Client: The target is MerD, an HTH-type transcriptional regulator from a gammaproteobacterium. How does the starting design, a 78-residue minibinder, sit on it?

Target sequence: MKAYTISRLARDAGVSVHIVRDYELRGLFRPCKCTTNGYRIYDKPCLQRLRFILAGKEAGLSLGELECLCKAMDDSDTEHFQRSVTRIRELLAQKIGLQRKFGRQLSALLPHVSRA

Starting binder: MTYEEYAKLDHGPEYTEQFIDALMDEFRKNGYSPKNENYKEQAKKAFNQLMDELGIDDELDKLFYFKLFIKAIEEARQ

Backbone model:
Amino acid sequence: MKAYTISRLARDAGVSVHIVRDYELRGLFRPCKCTTNGYRIYDKPCLQRLRFILAGKEAGLSLGELECLCKAMDDSDTEHFQRSVTRIRELLAQKIGLQRKFGRQLSALLPHVSRA
Amino acid sequence: MTYEEYAKLDHGPEYTEQFIDALMDEFRKNGYSPKNENYKEQAKKAFNQLMDELGIDDELDKLFYFKLFIKAIEEARQ
């Protein structure tokens, strides 16, 4: 198994170790194991999950929304997980709509908007 | 990323200290002492043993922690 220190995980995810620590404390993900003195070791699935969380944050989801999603991912309750995914997809659709609306407002400010 | 860029990142001193403590435990478990004349060779052996056990193979990460491990042994020699 290839393993990651917190330093390498942060580097590969493009965030500070403080972001990694914050997300772990929030329960968004967890290390794959700890040494006997408590040093945290991560793996490729941890990196993949962290990238998934960061992508959600970049898409405009709050940490609270991501916490709820991550808890649903970790539970055995399939119905709760499906509802959480549906809610997140609805939130994202709303954000896309708002972004498109503002884009149209910006285009309307130009006196010679493209004929296309 | 260059090593210099990597080394300047904030690695979290509490996590760094924990990892160096694990390396010192590996060092002592092998019967090694900071006072030995060949401590650098012994450090390299203990370091590689722990990296292999944990499965850590990233060269920037290994260089960063090895330098800190050597520094910790050298401080213990004083």
């Amino acid at each position: 198994m290839k393993a990651y220190t917190i330093s390498r995980l942060a580097r590969d995810a493009g965030v500070s170790v403080h972001i990694v620590r914050d997300y772990e404390l929030r329960g968004l993900f967890r290390p794959c194991k700890c040494t006997t003195n408590g040093y945290r070791i991560y793996d490729k699935p941890c990196l993949q999950r962290l990238r998934f969380i960061l992508a959600g944050k970049e898409a405009g989801l709050s940490l609270g929304e991501l916490e709820c999603l991550c808890k649903a991912m970790d539970d055995s309750d399939t119905e709760h997980f499906q509802r959480s995914v549906t809610r997140i997809r609805e939130l994202l659709a709303q954000k896309i709509g708002l972004q498109r609306k503002f884009g149209r407002q910006l285009s309307a400010l130009l006196p010679h908007v493209s004929r296309a | 990323m260059t090593y210099e860029e990597y080394a300047k990142l904030d690695h979290g001193p509490e996590y760094t200290e924990q990892f160096i403590d694990a390396l010192m435990d590996e060092f002592r478990k092998n019967g090694y002492s900071p006072k030995n004349e060949n401590y650098k060779e012994q450090a390299k052996k203990a370091f590689n043993q722990l990296m292999d056990e944990l499965g850590i193979d990233d060269e920037l990460d290994k260089l960063f922690y090895f330098k800190l491990f050597i520094k910790a042994i050298e401080e213990a020699r004083q």

Consultant: Every structure and outcome here is a computer prediction, untested by experiment. On the binder's second helix, Tyr15 rests against target Ile6 and Arg21, while Gln18 and Phe19 meet target Tyr39. Binder Met1, Tyr6 and Asp58 gather around target Arg11. Binder Asp10 hydrogen-bonds to target His18, His11 and Tyr65 to target Ser7, and Asp61 to target Thr5.

Client: Each round makes one swap in the current lead, initially this design. Rate Y6F as positive, negative or null for affinity.

Consultant: Negative, most likely. Tyr6, in the binder's first helix, leans on target Arg11, which phenylalanine hardly reaches. Binder Met1 and Asp58 also lose Arg11, and Asp10 loses its hydrogen bond. The hydroxyl may help organize this polar corner.

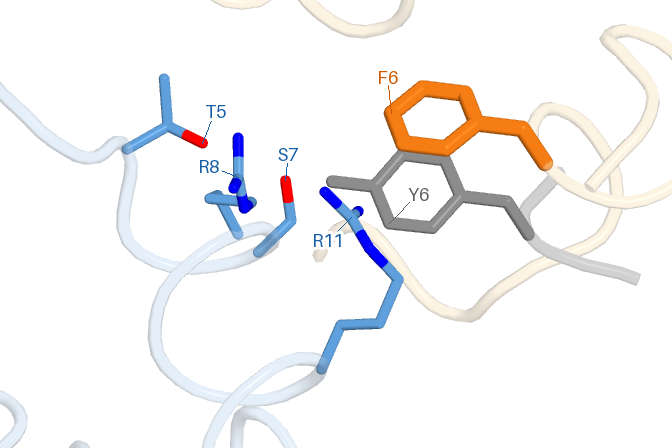
Y6F beside target Arg8 and Arg11, with the old side chain gray, the new one orange and target residues blue. Here and below, any dashes link polar atoms that lie close in one sampled model; the text goes by what most predictions agree on, which may be fewer bonds.

Client: Does Y6R cost us anything in binding?

Consultant: Yes, a large loss is predicted, with no reliable binding pose. Replacing the ring with a positive charge probably repels target Arg11.

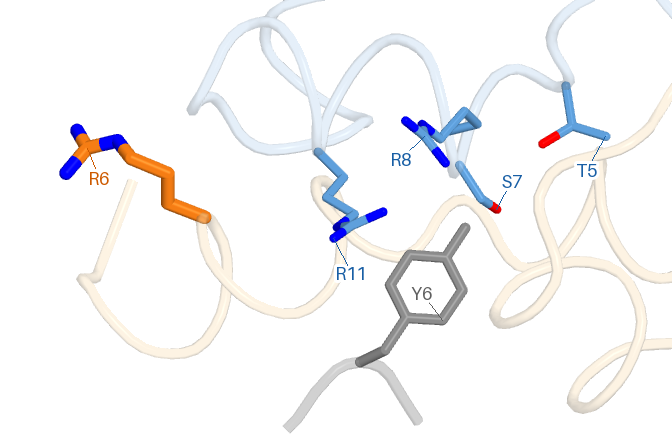
Y6R overlaid on the earlier design's pose, near target Arg8 and Arg11.

Client: How would binding shift if the binder took on Y15F?

Consultant: It would probably strengthen, and this becomes the current lead. The ring keeps target Ile6 and Arg21 and adds Val17, while binder Gln18 gains a hydrogen bond to the backbone of target Asn37. Shedding the hydroxyl plausibly suits this largely hydrophobic patch.

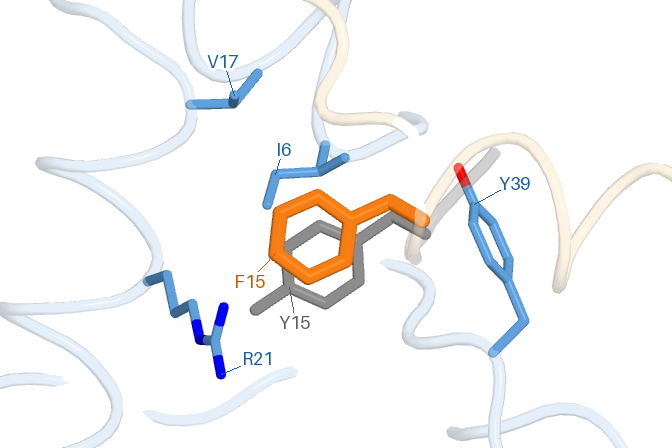
Y15F with target Ile6, Val17 and Arg21.

Client: Does D10Q do anything to binding at all?

Consultant: Yes, it is predicted to weaken it sharply, leaving the pose uncertain. Asp10, in a binder loop, hydrogen-bonds to target His18. Glutamine is longer and uncharged, so it may fit that partner poorly and forfeit attraction to an arginine-rich surface.

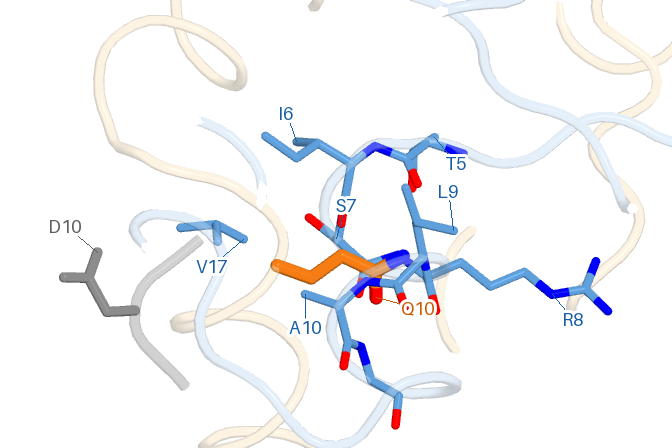
D10Q overlaid on the earlier design's pose, with target Ser7, Arg8, Arg11 and Val17.

Client: Does F19K weaken or strengthen binding?

Consultant: It weakens it greatly in the prediction, and no dependable pose emerges. Binder Phe19 lies against target Thr5 and Tyr39. Lysine would remove that broad ring and probably put a charge where water has little access.

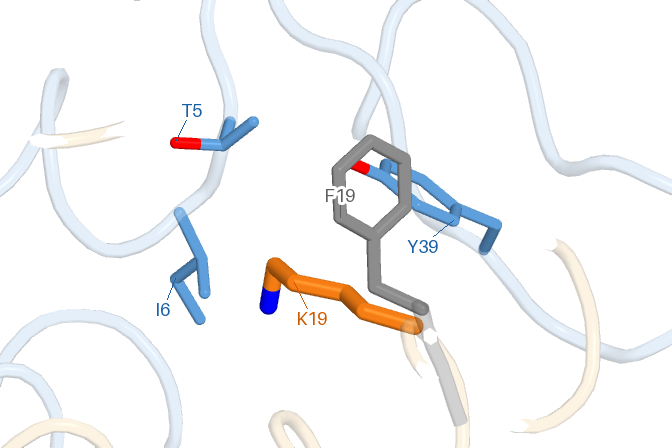
F19K with target Thr5, Ile6 and Tyr39.

Client: How would you rate F15L for affinity?

Consultant: Strongly negative, most likely. The binder can no longer be placed with confidence. Leucine is hydrophobic too, but its branched shape may not span target Ile6, Val17 and Arg21 as the flat ring does.

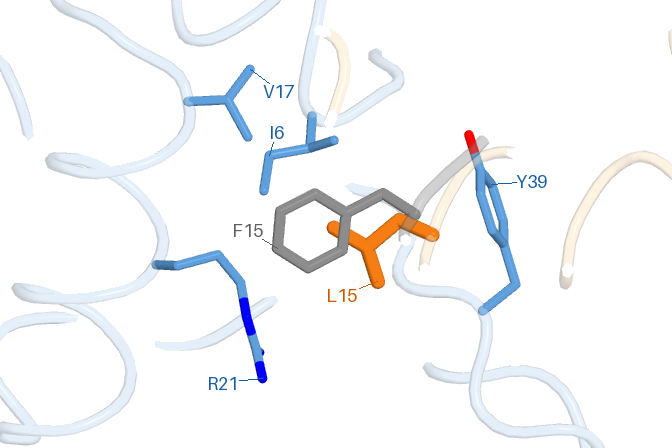
F15L with target Ile6, Val17 and Arg21.

Client: Does F15V cost us any binding?

Consultant: Yes, a great deal is expected to go. Valine retains target Ile6 and Arg21 but misses Val17. Binder Gln18 loses its new hydrogen bond, and binder Ile56 and Asp57 come away from target Ala3 and Lys2. Such a short side chain may unsettle how the whole binder sits.

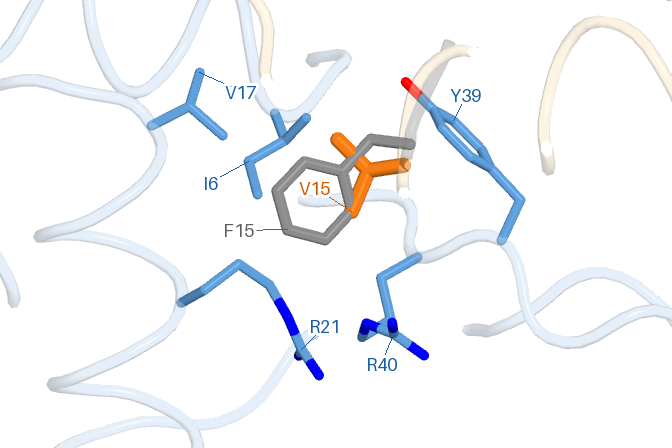
F15V with target Ile6, Val17 and Arg21.

Client: How would binding shift with M1S?

Consultant: It would likely weaken a lot, with no trustworthy pose. Met1, at the binder's tip, lies against target Arg11. Serine is probably too short to do that, though one contact hardly explains so large a drop.

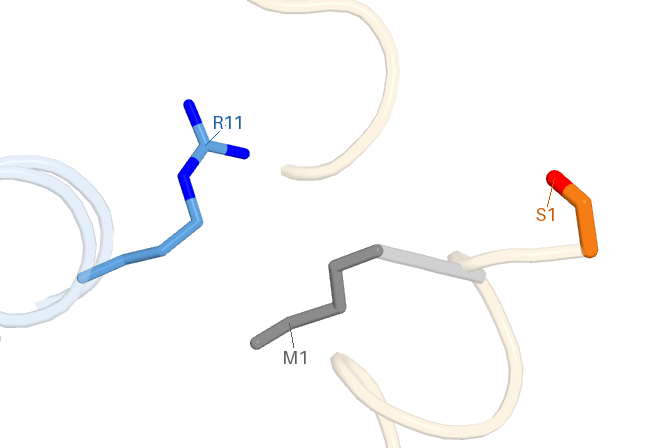
M1S overlaid on the earlier design's pose, beside target Arg11.

Client: Does F15Q do anything to binding?

Consultant: Yes, it is predicted to weaken it. Glutamine touches target Ile6 and Arg21, but the Val17 contact goes, as does the added bond from binder Gln18. This polar residue does less harm than leucine or valine, so hydrophobicity alone cannot explain position 15.

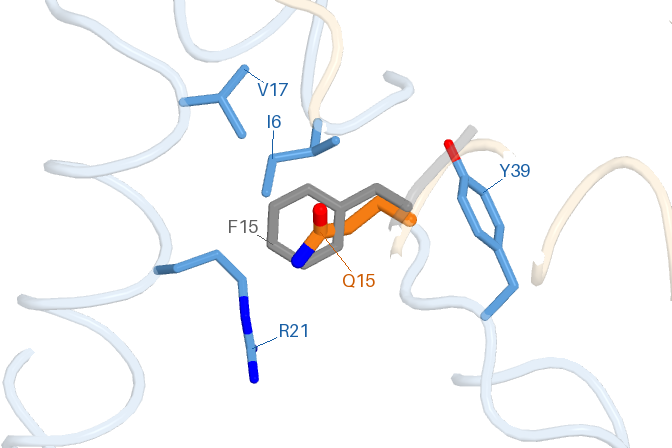
F15Q with target Ile6, Val17 and Arg21.

Client: Does A22L weaken or strengthen binding?

Consultant: It strengthens predicted binding and joins Y15F in the current lead. Ala22, on the binder's second helix, only grazes target Asn37, whereas leucine settles against both Thr35 and Asn37. Binder Leu54 gives up target Thr35 and Ile41, but filling the space beside the helix apparently outweighs that.

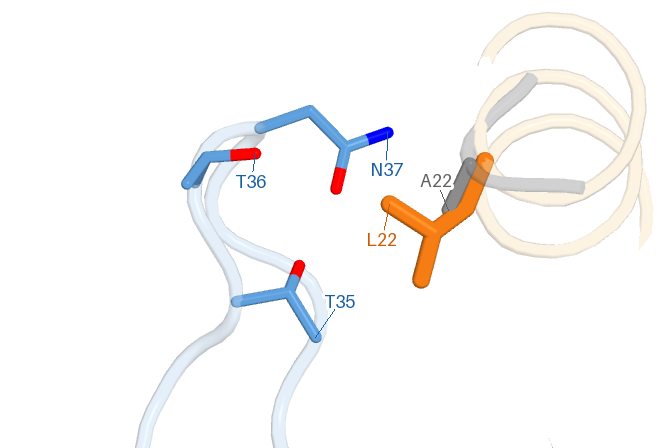
A22L with target Thr35, Thr36 and Asn37.

Client: With Leu22 in place, is F15Q positive, negative or null?

Consultant: Negative, most likely. Glutamine again keeps target Ile6 and Arg21 and misses Val17. No other contacts are lost this time, which suggests that the ring's own packing matters.

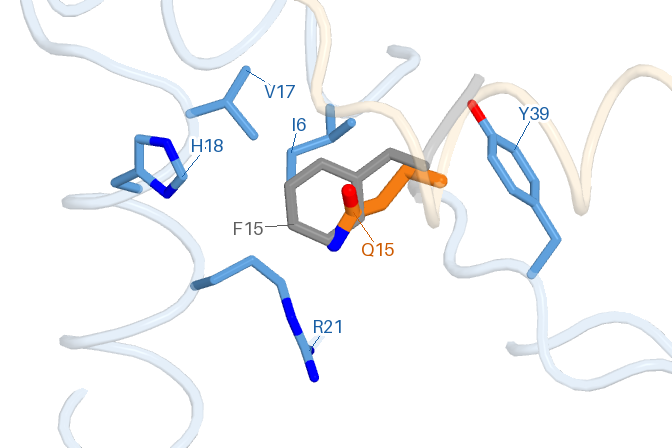
F15Q with target Ile6, Val17, His18 and Arg21.

Client: Does Y65H cost us anything?

Consultant: No, it gains binding in the prediction and is carried into the current lead. Tyr65, on the binder's fourth helix, touches target Thr5 and Ser7 and hydrogen-bonds to the latter. Histidine only brushes them, so the contacts don't explain the gain.

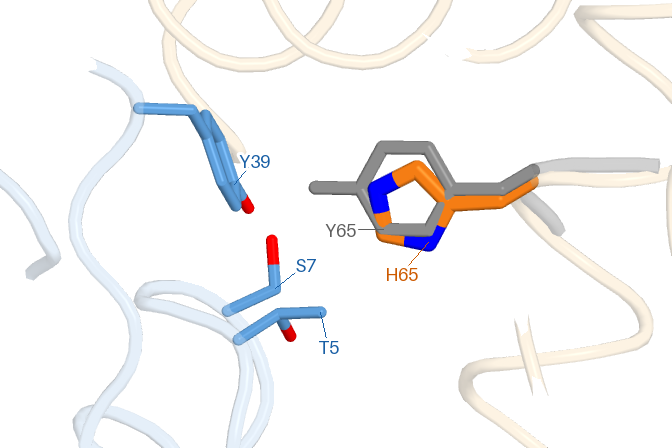
Y65H with target Thr5, Ser7 and Tyr39.

Client: How would binding shift if the binder took on E14M?

Consultant: It would probably not shift, and the current lead keeps glutamate. Binder Glu14 just skims target His18, and methionine finds no lasting partner. The position seems peripheral to the interface.

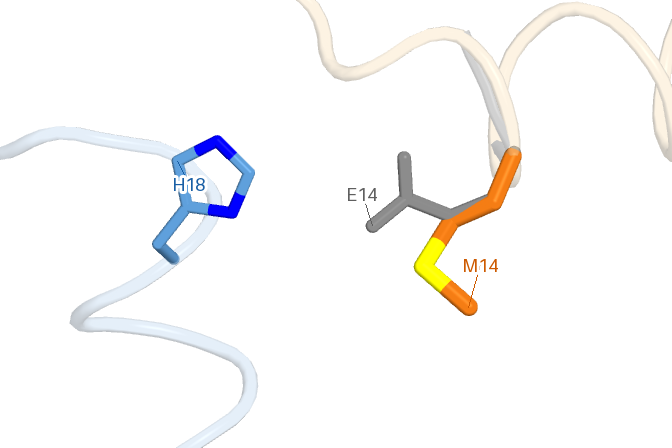
E14M near target His18.

Client: Does D61E do anything at all?

Consultant: Yes, it weakens modelled binding substantially. Like aspartate, glutamate on the binder's fourth helix hydrogen-bonds to target Thr5. It also reaches target Arg8, and binder Leu9 picks up Arg11, but binder Asp57 loses the salt bridge it has to Arg8 in the current lead. The extra carbon may disturb a closely fitted network of charges.

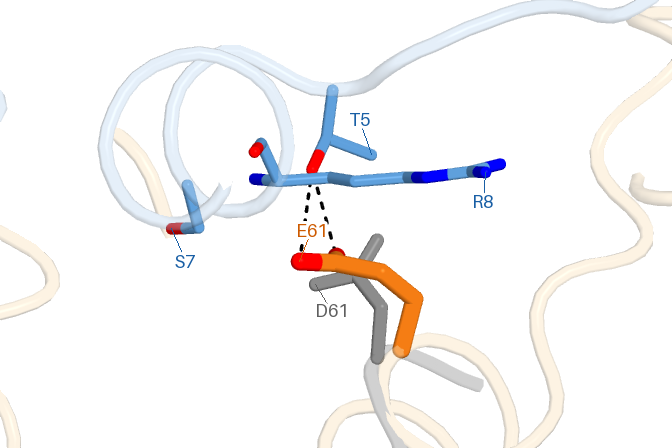
D61E with target Thr5, Ser7 and Arg8.

Client: Does D58Y weaken or strengthen binding?

Consultant: It is expected to weaken it. From a binder loop, Asp58 forms salt bridges with target Arg8 and Arg11. Tyrosine still rests on Arg8, but a neutral ring cannot make either bridge, which probably accounts for the loss.

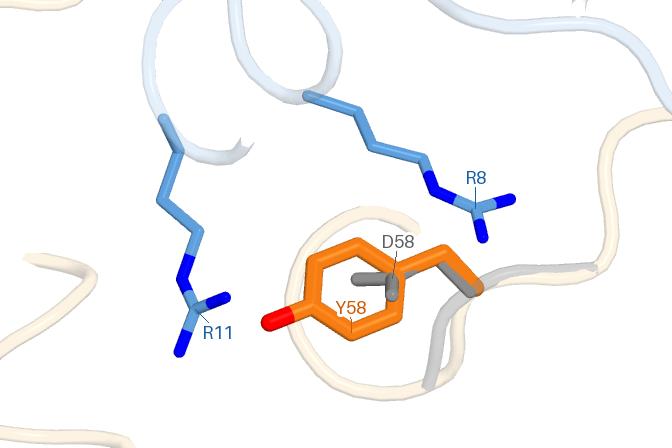
D58Y with target Arg8 and Arg11.

Client: How do you rate L60R for affinity?

Consultant: Negative, most likely. Leu60, on the binder's fourth helix, has little contact with target Arg11, and arginine brings a like charge close to it. Binder Tyr6 gains a hydrogen bond to the backbone of target Arg8, but repulsion seems to dominate.

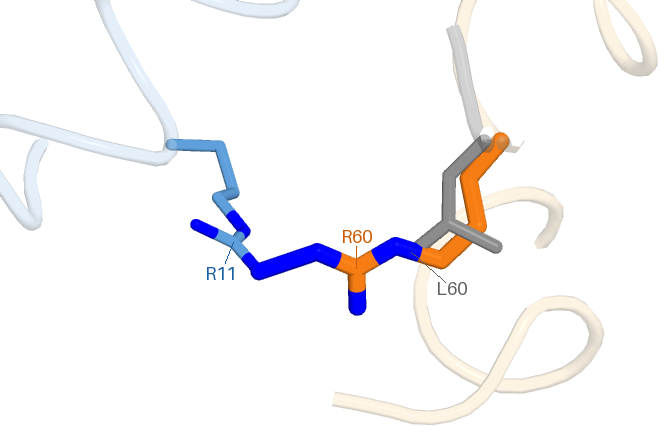
L60R beside target Arg11.

Client: Which design comes out best overall?

Consultant: The one carrying Y15F, A22L and Y65H. It has a confidently modelled interface and far better predicted binding than the start.

Final binder: MTYEEYAKLDHGPEFTEQFIDLLMDEFRKNGYSPKNENYKEQAKKAFNQLMDELGIDDELDKLFHFKLFIKAIEEARQ

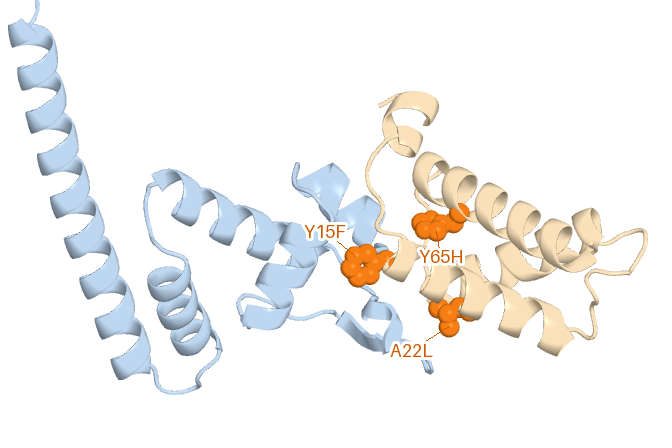
The final complex, with the target pale blue, the binder pale orange and side chains that differ from the start as orange spheres.

Client: So what does this target want from a binder?

Consultant: The predictions favor a nonpolar face on the binder's second helix: Phe15 against target Ile6, Val17 and Arg21, Phe19 against Thr5 and Tyr39, and Leu22 against Thr35, Asn37 and Tyr39. Binder Gln18 adds hydrogen bonds to target Asn37.

Around that face, they favor short acidic side chains: binder Asp57 and Asp58 for the target's Arg8 and Arg11 pair, Asp61 for Thr5, and Asp10 for His18. They also prefer tyrosine at binder position 6, methionine at 1 and histidine at 65, although neither of the last two is a firm contact in the final model.

They argue against positive charges near target Arg11, losing the rings at binder positions 15 and 19, and lengthening or neutralizing the aspartates tested, even when the replacement makes new contacts.